Target, a transposase (possibly one domain of it): MTKLLTDDQREQLLANGRESTENPHFDPQPVVKLFTPDAGATWLLSELDSDETAFGLCDLGQGFPELGYVSLAELEGLRGKWGLPIERDLYFRADKPISAYAREARMAGRIVA

Starting antibody Fv, numbered sequentially along each chain: VH: QVQLQESGPGLVKPSETLSLTCTVSGSRENKLAVHWVRQPPGKGLEGLGVIFFDGNAYYNSALMSRVTISKDNSKSQVSLKMSSLTAADTAVYYCARLNGLLYSDVWGQGTTVTVSS VL: DIQMTQSPSSLSASLGDRVTISCSASQGVGISLNWYQQKPDGTVKLLIYYNTKLESGVPSRFSGSGSGTDYTLTISSLQPEDIATYYCQQNYNYDVTFGGGTKLEIK

Computed backbone of the complex, before any changes:
């Protein structure tokens, strides 16, 4: 099974999580884009806590992308219409903070990345 | 672990405004999305609305004219206000953590509100 | 609004019975269907998320199934601690809604 995160991505997400705890104005770039190949969901994750809870922009394909927490374990177990696991977008490169992605997504009704 | 605790008056009068607070404690408590749910006596669960990290809120359409949900991240608190109370608003009120997959995985214990003259 | 209809509204069964609770949505919700348990003291817990996935600590006698508009919660062998009211809930959109509940009692 392919892991949702590389080791480098995990380390960056954890570092962002620690910095966010100390700085309420911290607004990191998302580190990783995850998506359902057989459904309409997309996530841009920016932070990870030591309990494997991630934070990021969550778009379940229903027109209402919102920032929220999601368990990595629950993402790993999620399957779409044809039983496919979540995939990592290998070509995603963040170019703005997660708050900017969230504002853009709200106007568009979906993550634009 | 995240914990949620509802608080507010147990008894309020008709036509008044209900004000309830959900206090969130634990890791990353000020970044949570919160779902307010109520249960009238002998009846089922009824969602009132959700509020997300950035303060954006979505309401039960049948109640949206009377309900306001707001958050104060500096206090790790989420507030519910409901105006123009009637006896039909008597219920146990819950707050719950709404995760990014839109289900409620941690619930408060609930607080009972009675609307009576 | 997506309306959720549960049946039956109440149910009595004997210990060890297989129990089935139905939930119907007014439109298709795919895998976006969850089940909650409310104990008699009012405590609410998530049982099943995304139709079939058991929440941590939930016994394997609980299972979810269904698709489209029709969903089922099954308890394979009823235990005394399963006395509760069960609610389905769709999370297909932001207007998450609950079914009316099914109160389960032991004969």
């Amino acid at each position: 099974m392919t892991k949702l995160l590389t080791d480098d991505q995990r380390e960056q997400l954890l570092a962002n999580g620690r910095e966010s705890t100390e700085n309420p104005h911290f607004d990191p770039q998302p580190v990783v884009k995850l998506f359902t190949p057989d459904a309409g969901a997309t996530w841009l994750l920016s932070e990870l806590d030591s309990d494997e809870t991630a934070f990021g922009l969550c778009d379940l394909g229903q027109g209402f992308p919102e920032l929220g927490y999601v368990s990595l374990a629950e993402l790993e177990g999620l399957r779409g219409k044809w039983g496919l696991p979540i995939e990592r977008d290998l070509y995603f490169r963040a170019d703005k903070p997660i708050s900017a992605y969230a504002r853009e997504a709200r106007m568009a009704g979906r993550i634009v990345a | 672990q995240v914990q949620l605790q509802e608080s507010g008056p147990g008894l309020v009068k008709p036509s008044e405004t209900l004000s309830l607070t959900c206090t969130v404690s634990g890791s990353r408590e000020n970044k949570l999305a919160v779902h307010w749910v109520r249960q009238p006596p002998g009846k089922g669960l009824e969602g009132l609305g959700v509020i997300f990290f950035d303060g954006n809120a979505y309401y039960n359409s049948a109640l949206m004219s009377r309900v306001t949900i707001s958050k104060d991240n500096s206090k790790s608190q989420v507030s519910l206000k409901m105006s123009s109370l009637t006896a039909a608003d008597t219920a146990v009120y819950y707050c719950a953590r709404l995760n990014g997959l839109l289900y409620s995985d941690v619930w408060g214990q609930g607080t009972t509100v009675t609307v009576s003259s | 609004d997506i309306q959720m209809t549960q049946s039956p509204s109440s149910l009595s069964a004997s210990l060890g019975d297989r129990v089935t609770i139905s939930c119907s949505a007014s439109q298709g919700v795919g895998i976006s269907l969850n089940w909650y348990q409310q104990k008699p003291d009012g405590t609410v817990k998530l049982l099943i998320y995304y139709n079939t996935k058991l929440e941590s600590g939930v016994p394997s006698r609980f299972s979810g199934s269904g698709s489209g508009t029709d969903y089922t919660l099954t308890i394979s062998s009823l235990q005394p601690e399963d006395i509760a009211t069960y609610y389905c809930q769709q999370n297909y959109n932001y207007d998450v809604t609950f079914g009316g509940g099914t109160k389960l009692e032991i004969k």

All structures and binding effects described here were predicted by computer, not measured.

## Step 1: heavy-chain 32, light-chain 50 and 94

The changes were L to R at heavy-chain position 32 (CDR-H1), Y to R at light-chain position 50 (CDR-L2) and Y to W at light-chain position 94 (CDR-L3). The old side chains lay against target Y69, L78 and F64, respectively.

The calculation disfavored the set, and the starting design remained the running best. Each replacement kept its partner, but heavy-chain L101 lost contact with target L78. Placing charges beside aromatic and aliphatic groups may have been costly, though no single change could be blamed.

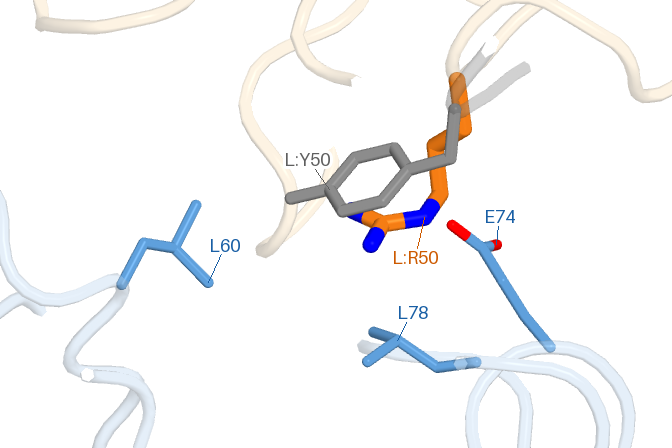
Y to R at light-chain position 50 near target L60, E74 and L78, with the old side chain gray, the new one orange and target residues blue. These views use one predicted model apiece and draw its polar contacts as dashes; some don't hold up in repeat predictions, and the text doesn't count them.

## Step 2: heavy-chain 58, light-chain 49

Y to W at heavy-chain position 58 (CDR-H2) came with Y to F at light-chain framework position 49. Y58 had packed against target F64 and E66 and hydrogen-bonded to E66, while Y49 had rested on target E74.

This pair was expected to hurt greatly and was dropped. No reliable complex emerged, so new contacts could not be read. Both changes removed a hydroxyl, and the one bonded to E66 was plausibly the greater loss.

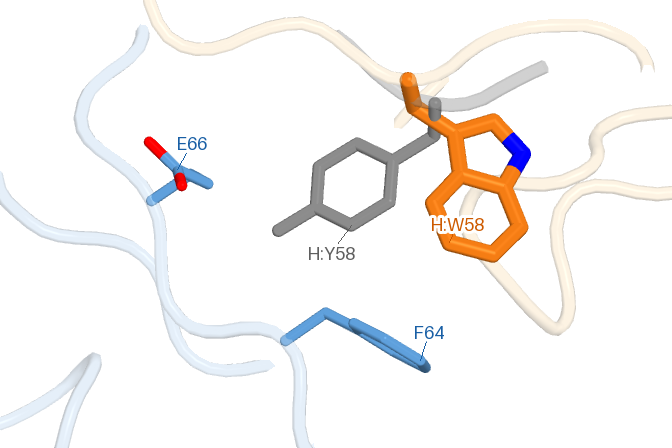
Y to W at heavy-chain position 58, beside target F64 and E66.

## Step 3: heavy-chain 28 and 52, light-chain 50

This step made R to K at heavy-chain position 28 (CDR-H1), F to A at heavy-chain position 52 (CDR-H2) and Y to F at light-chain position 50. R28 had formed salt bridges with target E47 and D49, and both packed on and hydrogen-bonded to Y69. F52 had touched target E66, and Y50 target L78.

The variant was strongly disfavored and set aside. Its placement on the target was uncertain. Removing the F52 ring, the least conservative change, may have left a gap over E66.

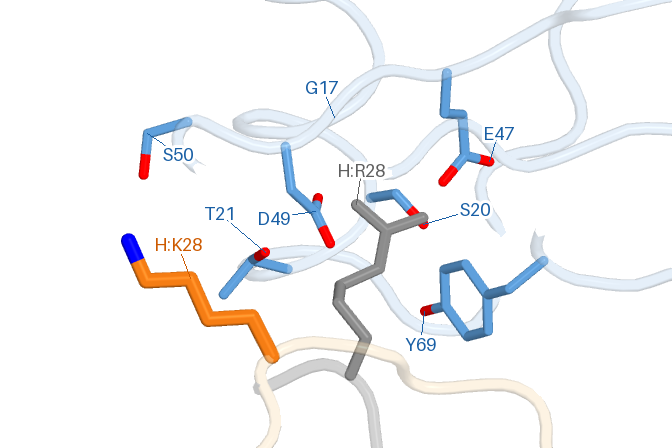
R to K at heavy-chain position 28, with the variant laid onto the earlier pose near target E47, D49 and Y69.

## Step 4: heavy-chain 52 and 53

In heavy-chain CDR-H2, F to I at position 52 was paired with F to L at position 53. The first ring had covered target E66, and the second target F55 and L67.

The calculation went heavily against the pair, leaving the running best unchanged. Again no dependable pose was found. Both replacements were hydrophobic, which suggested that this stretch of target strand needed the size or flatness of a ring at one or both positions.

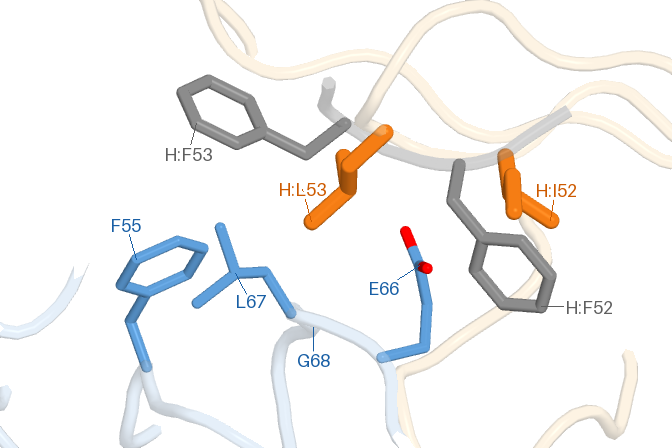
F to I at heavy-chain position 52 and F to L at 53, near target F55, E66 and L67.

## Step 5: heavy-chain 32

The only change was L to D at heavy-chain position 32, where leucine had packed on target Y69.

It was expected to help, and the variant became the running best. D32 still touched Y69, but its neighbors shifted. Heavy-chain R28 left target E47 and Y69 and gained a salt bridge with D51. Heavy-chain E29 met target S20 and came close to the like-charged E47. The benefit may have come from repositioning CDR-H1, although the contacts did not clearly explain it.

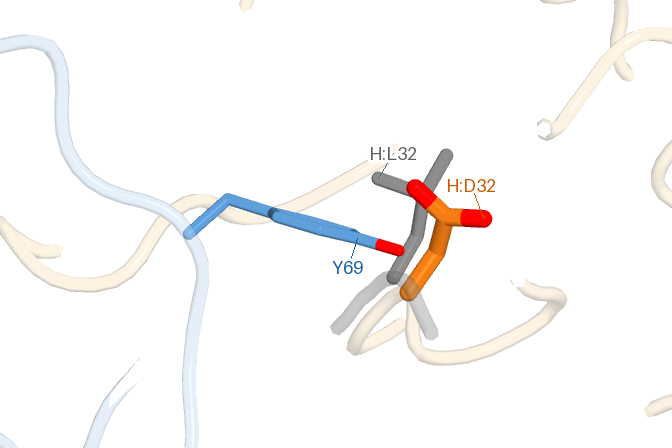
L to D at heavy-chain position 32, beside target Y69.

## Step 6: heavy-chain 31, 56 and 103

The heavy chain received K to E at position 31 (CDR-H1), N to Y at position 56 (CDR-H2) and Y to R at position 103 (CDR-H3). K31 had made a salt bridge with target E47, hydrogen-bonded to S20 and packed on F55 and Y69. N56 and Y103 had hydrogen-bonded to target E66 and E74, respectively.

A large penalty was predicted, and none of these changes was kept. The model could not place the antibody reliably. Reversing the charge facing E47 probably introduced repulsion, but disrupted hydrogen bonds could also have contributed.

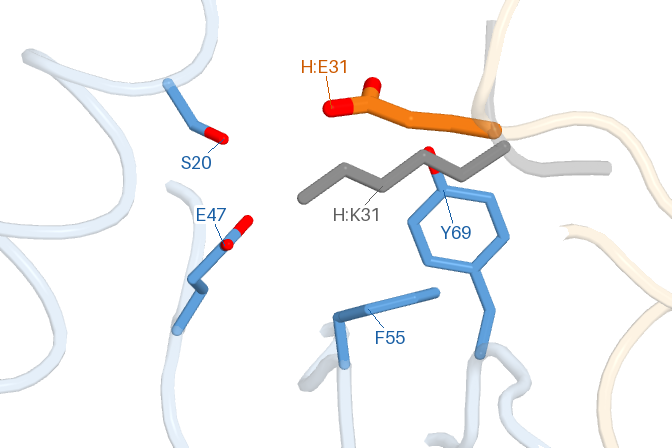
K to E at heavy-chain position 31, with the variant laid onto the earlier pose near target S20, E47, F55 and Y69.

## Step 7: heavy-chain 54, 100 and 102

The heavy-chain changes were D to P at position 54 (CDR-H2), and G to M at position 100 and L to W at position 102 (both CDR-H3). D54 had sat near target E66 while forming a salt bridge with R106. G100 had shared a backbone hydrogen bond with target Y69, and L102 had touched target L60.

The calculation strongly disfavored this combination, so it was discarded. No trustworthy pose remained. Added bulk may have kept CDR-H3 from approaching the Y69 strand, and proline may have distorted CDR-H2.

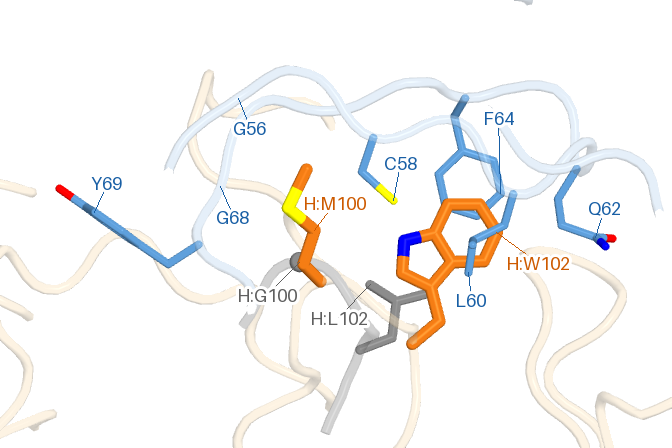
G to M at heavy-chain position 100 and L to W at 102, near target L60, F64 and Y69.

## Step 8: heavy-chain 29, light-chain 91

E to R at heavy-chain position 29 (CDR-H1) accompanied N to T at light-chain position 91 (CDR-L3). E29 had touched target S20 and hydrogen-bonded to Y69, close to the negative E47. N91 had no consistent partner.

The pair was favored and carried forward. R29 packed on target Y69, T91 grazed target Q62 and F64, and light-chain S32 gained a hydrogen bond to Q62. Relief of repulsion near E47 was a likely contributor, though the light-chain contacts may also have mattered.

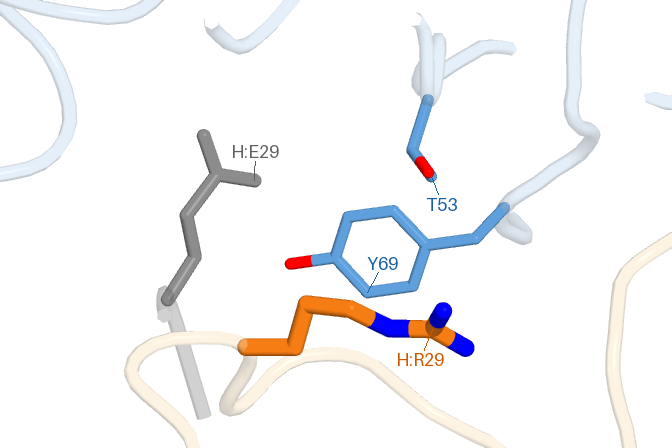
E to R at heavy-chain position 29, with the old binder laid onto the new pose near target T53 and Y69.

## Step 9: light-chain 53 and 95

The light chain took K to Q at position 53 (CDR-L2) and D to A at position 95 (CDR-L3). K53 had hydrogen-bonded to the backbone of target G77, whereas D95 had no lasting target contact.

These changes were expected to hurt, and the running best stood. Q53 only brushed G77, and A95 found no partner. Light-chain Y94 gained a hydrogen bond to the backbone of target F64 and contact with E66. Meanwhile heavy-chain Y58 lost its packing on both, and heavy-chain L102 left F64. That rearrangement may have cost more than it supplied.

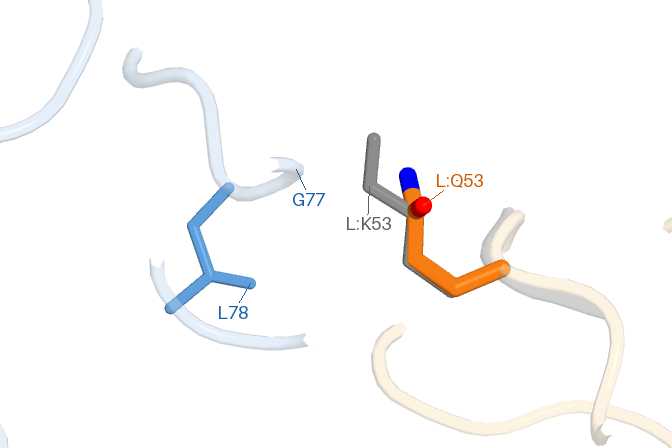
K to Q at light-chain position 53, near target G77 and L78.

## Step 10: heavy-chain 54 and 99, light-chain 94

This step combined D to E at heavy-chain position 54, N to T at heavy-chain position 99 (CDR-H3) and Y to A at light-chain position 94. D54 had lain near the like-charged target E66, N99 had skimmed target Y69 and E74, and Y94 had packed on target F64.

The calculation favored the trio, which became the running best. E54 packed on target L67 without the close approach to E66, T99 lightly touched Y69, and A94 still reached F64. Heavy-chain R29 gained salt bridges with target E47 and D49 and contact with S20. Better charge matching was a plausible reason, but the credit could not be divided.

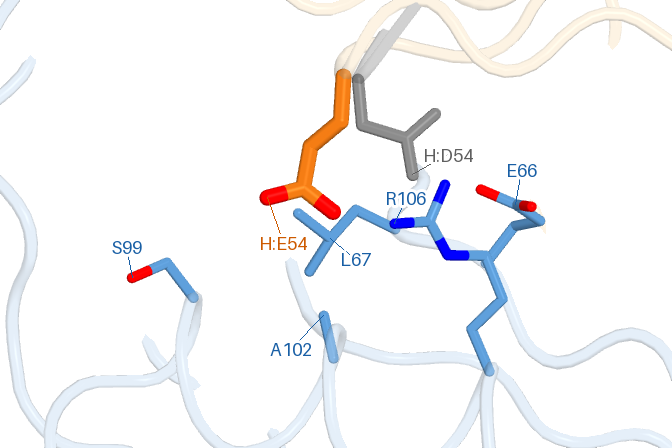
D to E at heavy-chain position 54, near target E66, L67 and R106.

## Step 11: light-chain 94

A to L at light-chain position 94 enlarged a side chain that touched target F64.

The calculation was essentially indifferent, so alanine stayed. L94 also packed on F64, while heavy-chain Y58 lost that contact. The extra bulk apparently traded one contact for another.

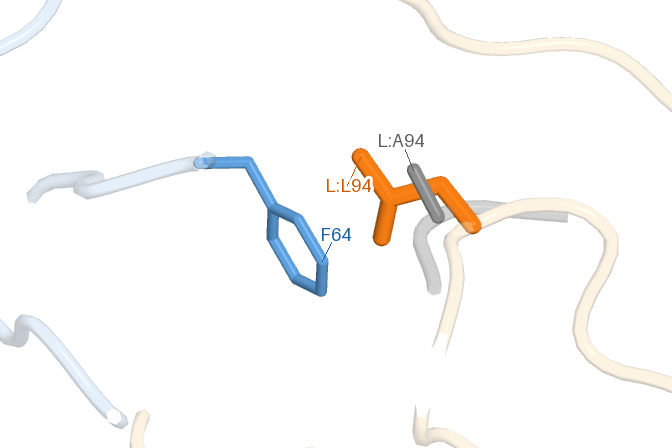
A to L at light-chain position 94, beside target F64.

## Step 12: light-chain 53, 55 and 93

The light-chain changes were K to Q at position 53, E to K at position 55 (CDR-L2) and N to S at position 93 (CDR-L3). K53 had bonded to the backbone of target G77, E55 had sat near target E74, and N93 had just reached target F64.

Together they were expected to help and entered the running best. K55 formed a salt bridge with E74, Q53 packed on target L78, and S93 remained marginal. Turning repulsion into attraction was the likeliest explanation, especially as Q53 had also appeared in the disfavored step 9.

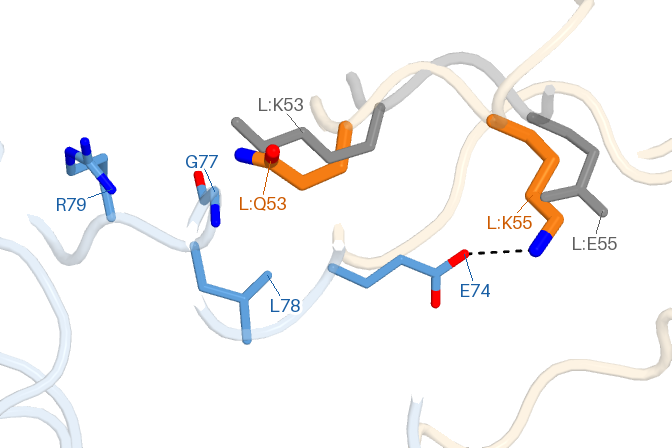
K to Q at light-chain position 53 and E to K at 55, near target E74, G77 and L78.

## Step 13: heavy-chain 31 and 53

K to I at heavy-chain position 31 was joined by F to G at heavy-chain position 53. K31 had engaged target S20, E47, F55 and Y69, and F53 had packed on target L67.

The result was disfavored and not retained. I31 packed on F55 and L67 but made no polar bonds, and G53 had no stable contact. Heavy-chain R28 picked up target E47. Heavy-chain R29 exchanged target S20 and D49 for F55 and the F26 backbone, and heavy-chain Y58 left target F64. These shifts seemingly failed to make up for the lysine and the ring.

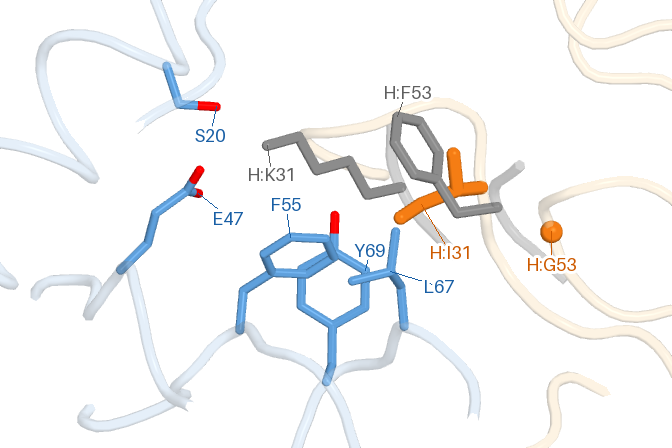
K to I at heavy-chain position 31 and F to G at 53, near target S20, E47, F55, L67 and Y69.

## Step 14: heavy-chain 53 and 102, light-chain 49

The changes were F to Y at heavy-chain position 53, L to N at heavy-chain position 102 and Y to L at light-chain position 49. F53 had touched target L67, L102 target L60 and F64, and Y49 target E74.

This set was expected to hurt and was left behind. Y53 and L49 kept their partners, and light-chain Q53 gained contact with target G77, but N102 reached only L60. A polar amide probably suited this hydrophobic loop less well than leucine, though it was not tested alone.

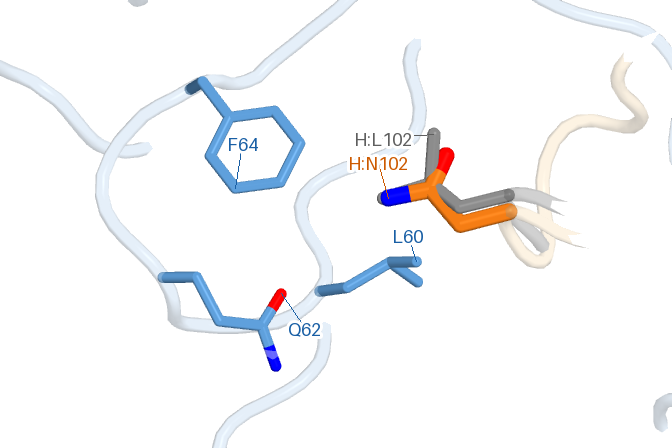
L to N at heavy-chain position 102, near target L60, Q62 and F64.

## Step 15: heavy-chain 28

R to A at heavy-chain position 28 removed a side chain that packed on target D49 and formed a salt bridge with it.

The change was expected neither to help nor to hurt, and arginine stayed. A28 merely grazed target T21, while heavy-chain F53 gained contact with target F55. Heavy-chain R29 also paired with D49, which may have made R28 dispensable.

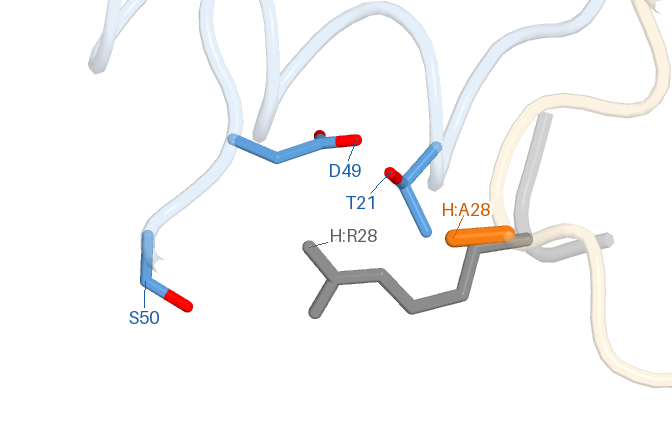
R to A at heavy-chain position 28, near target T21, D49 and S50.

## The final design and what the target wants

The overall best came from step 12. The calculation favored it by a wide margin over the start and modelled its interface with confidence.

Final sequence: VH: QVQLQESGPGLVKPSETLSLTCTVSGSRRNKDAVHWVRQPPGKGLEGLGVIFFEGNAYYNSALMSRVTISKDNSKSQVSLKMSSLTAADTAVYYCARLTGLLYSDVWGQGTTVTVSS VL: DIQMTQSPSSLSASLGDRVTISCSASQGVGISLNWYQQKPDGTVKLLIYYNTQLKSGVPSRFSGSGSGTDYTLTISSLQPEDIATYYCQQTYSADVTFGGGTKLEIK

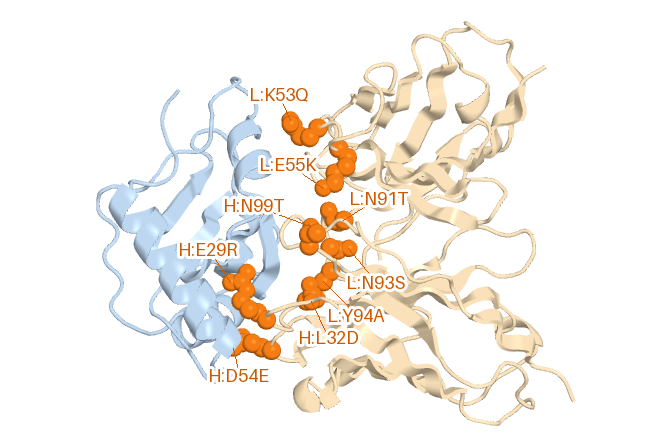
The final complex, with the target pale blue, the binder pale orange and side chains that differ from the start as orange spheres.

The predictions favored positive side chains facing the target's acids: heavy-chain R29 and K31 at E47, R29 also at D49, and light-chain K55 at E74. Heavy-chain Y58 and N56 supplied hydrogen bonds to target E66, as heavy-chain Y103 did to E74. Beside target Y69, aspartate was favored over leucine at heavy-chain position 32, the only gain traced to a single change.

The preferred designs also kept rings at heavy-chain 52 and 53 over target E66 and L67, and glycine at heavy-chain 100 against the Y69 backbone. Heavy-chain L101 covered target W43 and V70, and L102 covered L60 and F64. Heavy-chain 28 tolerated alanine, and light-chain 94 accepted alanine or leucine.

The predictions argued against acids close to target E47 or E74, loss of the heavy-chain CDR-H2 rings or the Y58 hydroxyl, added bulk in CDR-H3, and a polar residue at heavy-chain 102. These cautions came from combined changes, so each remained an inference.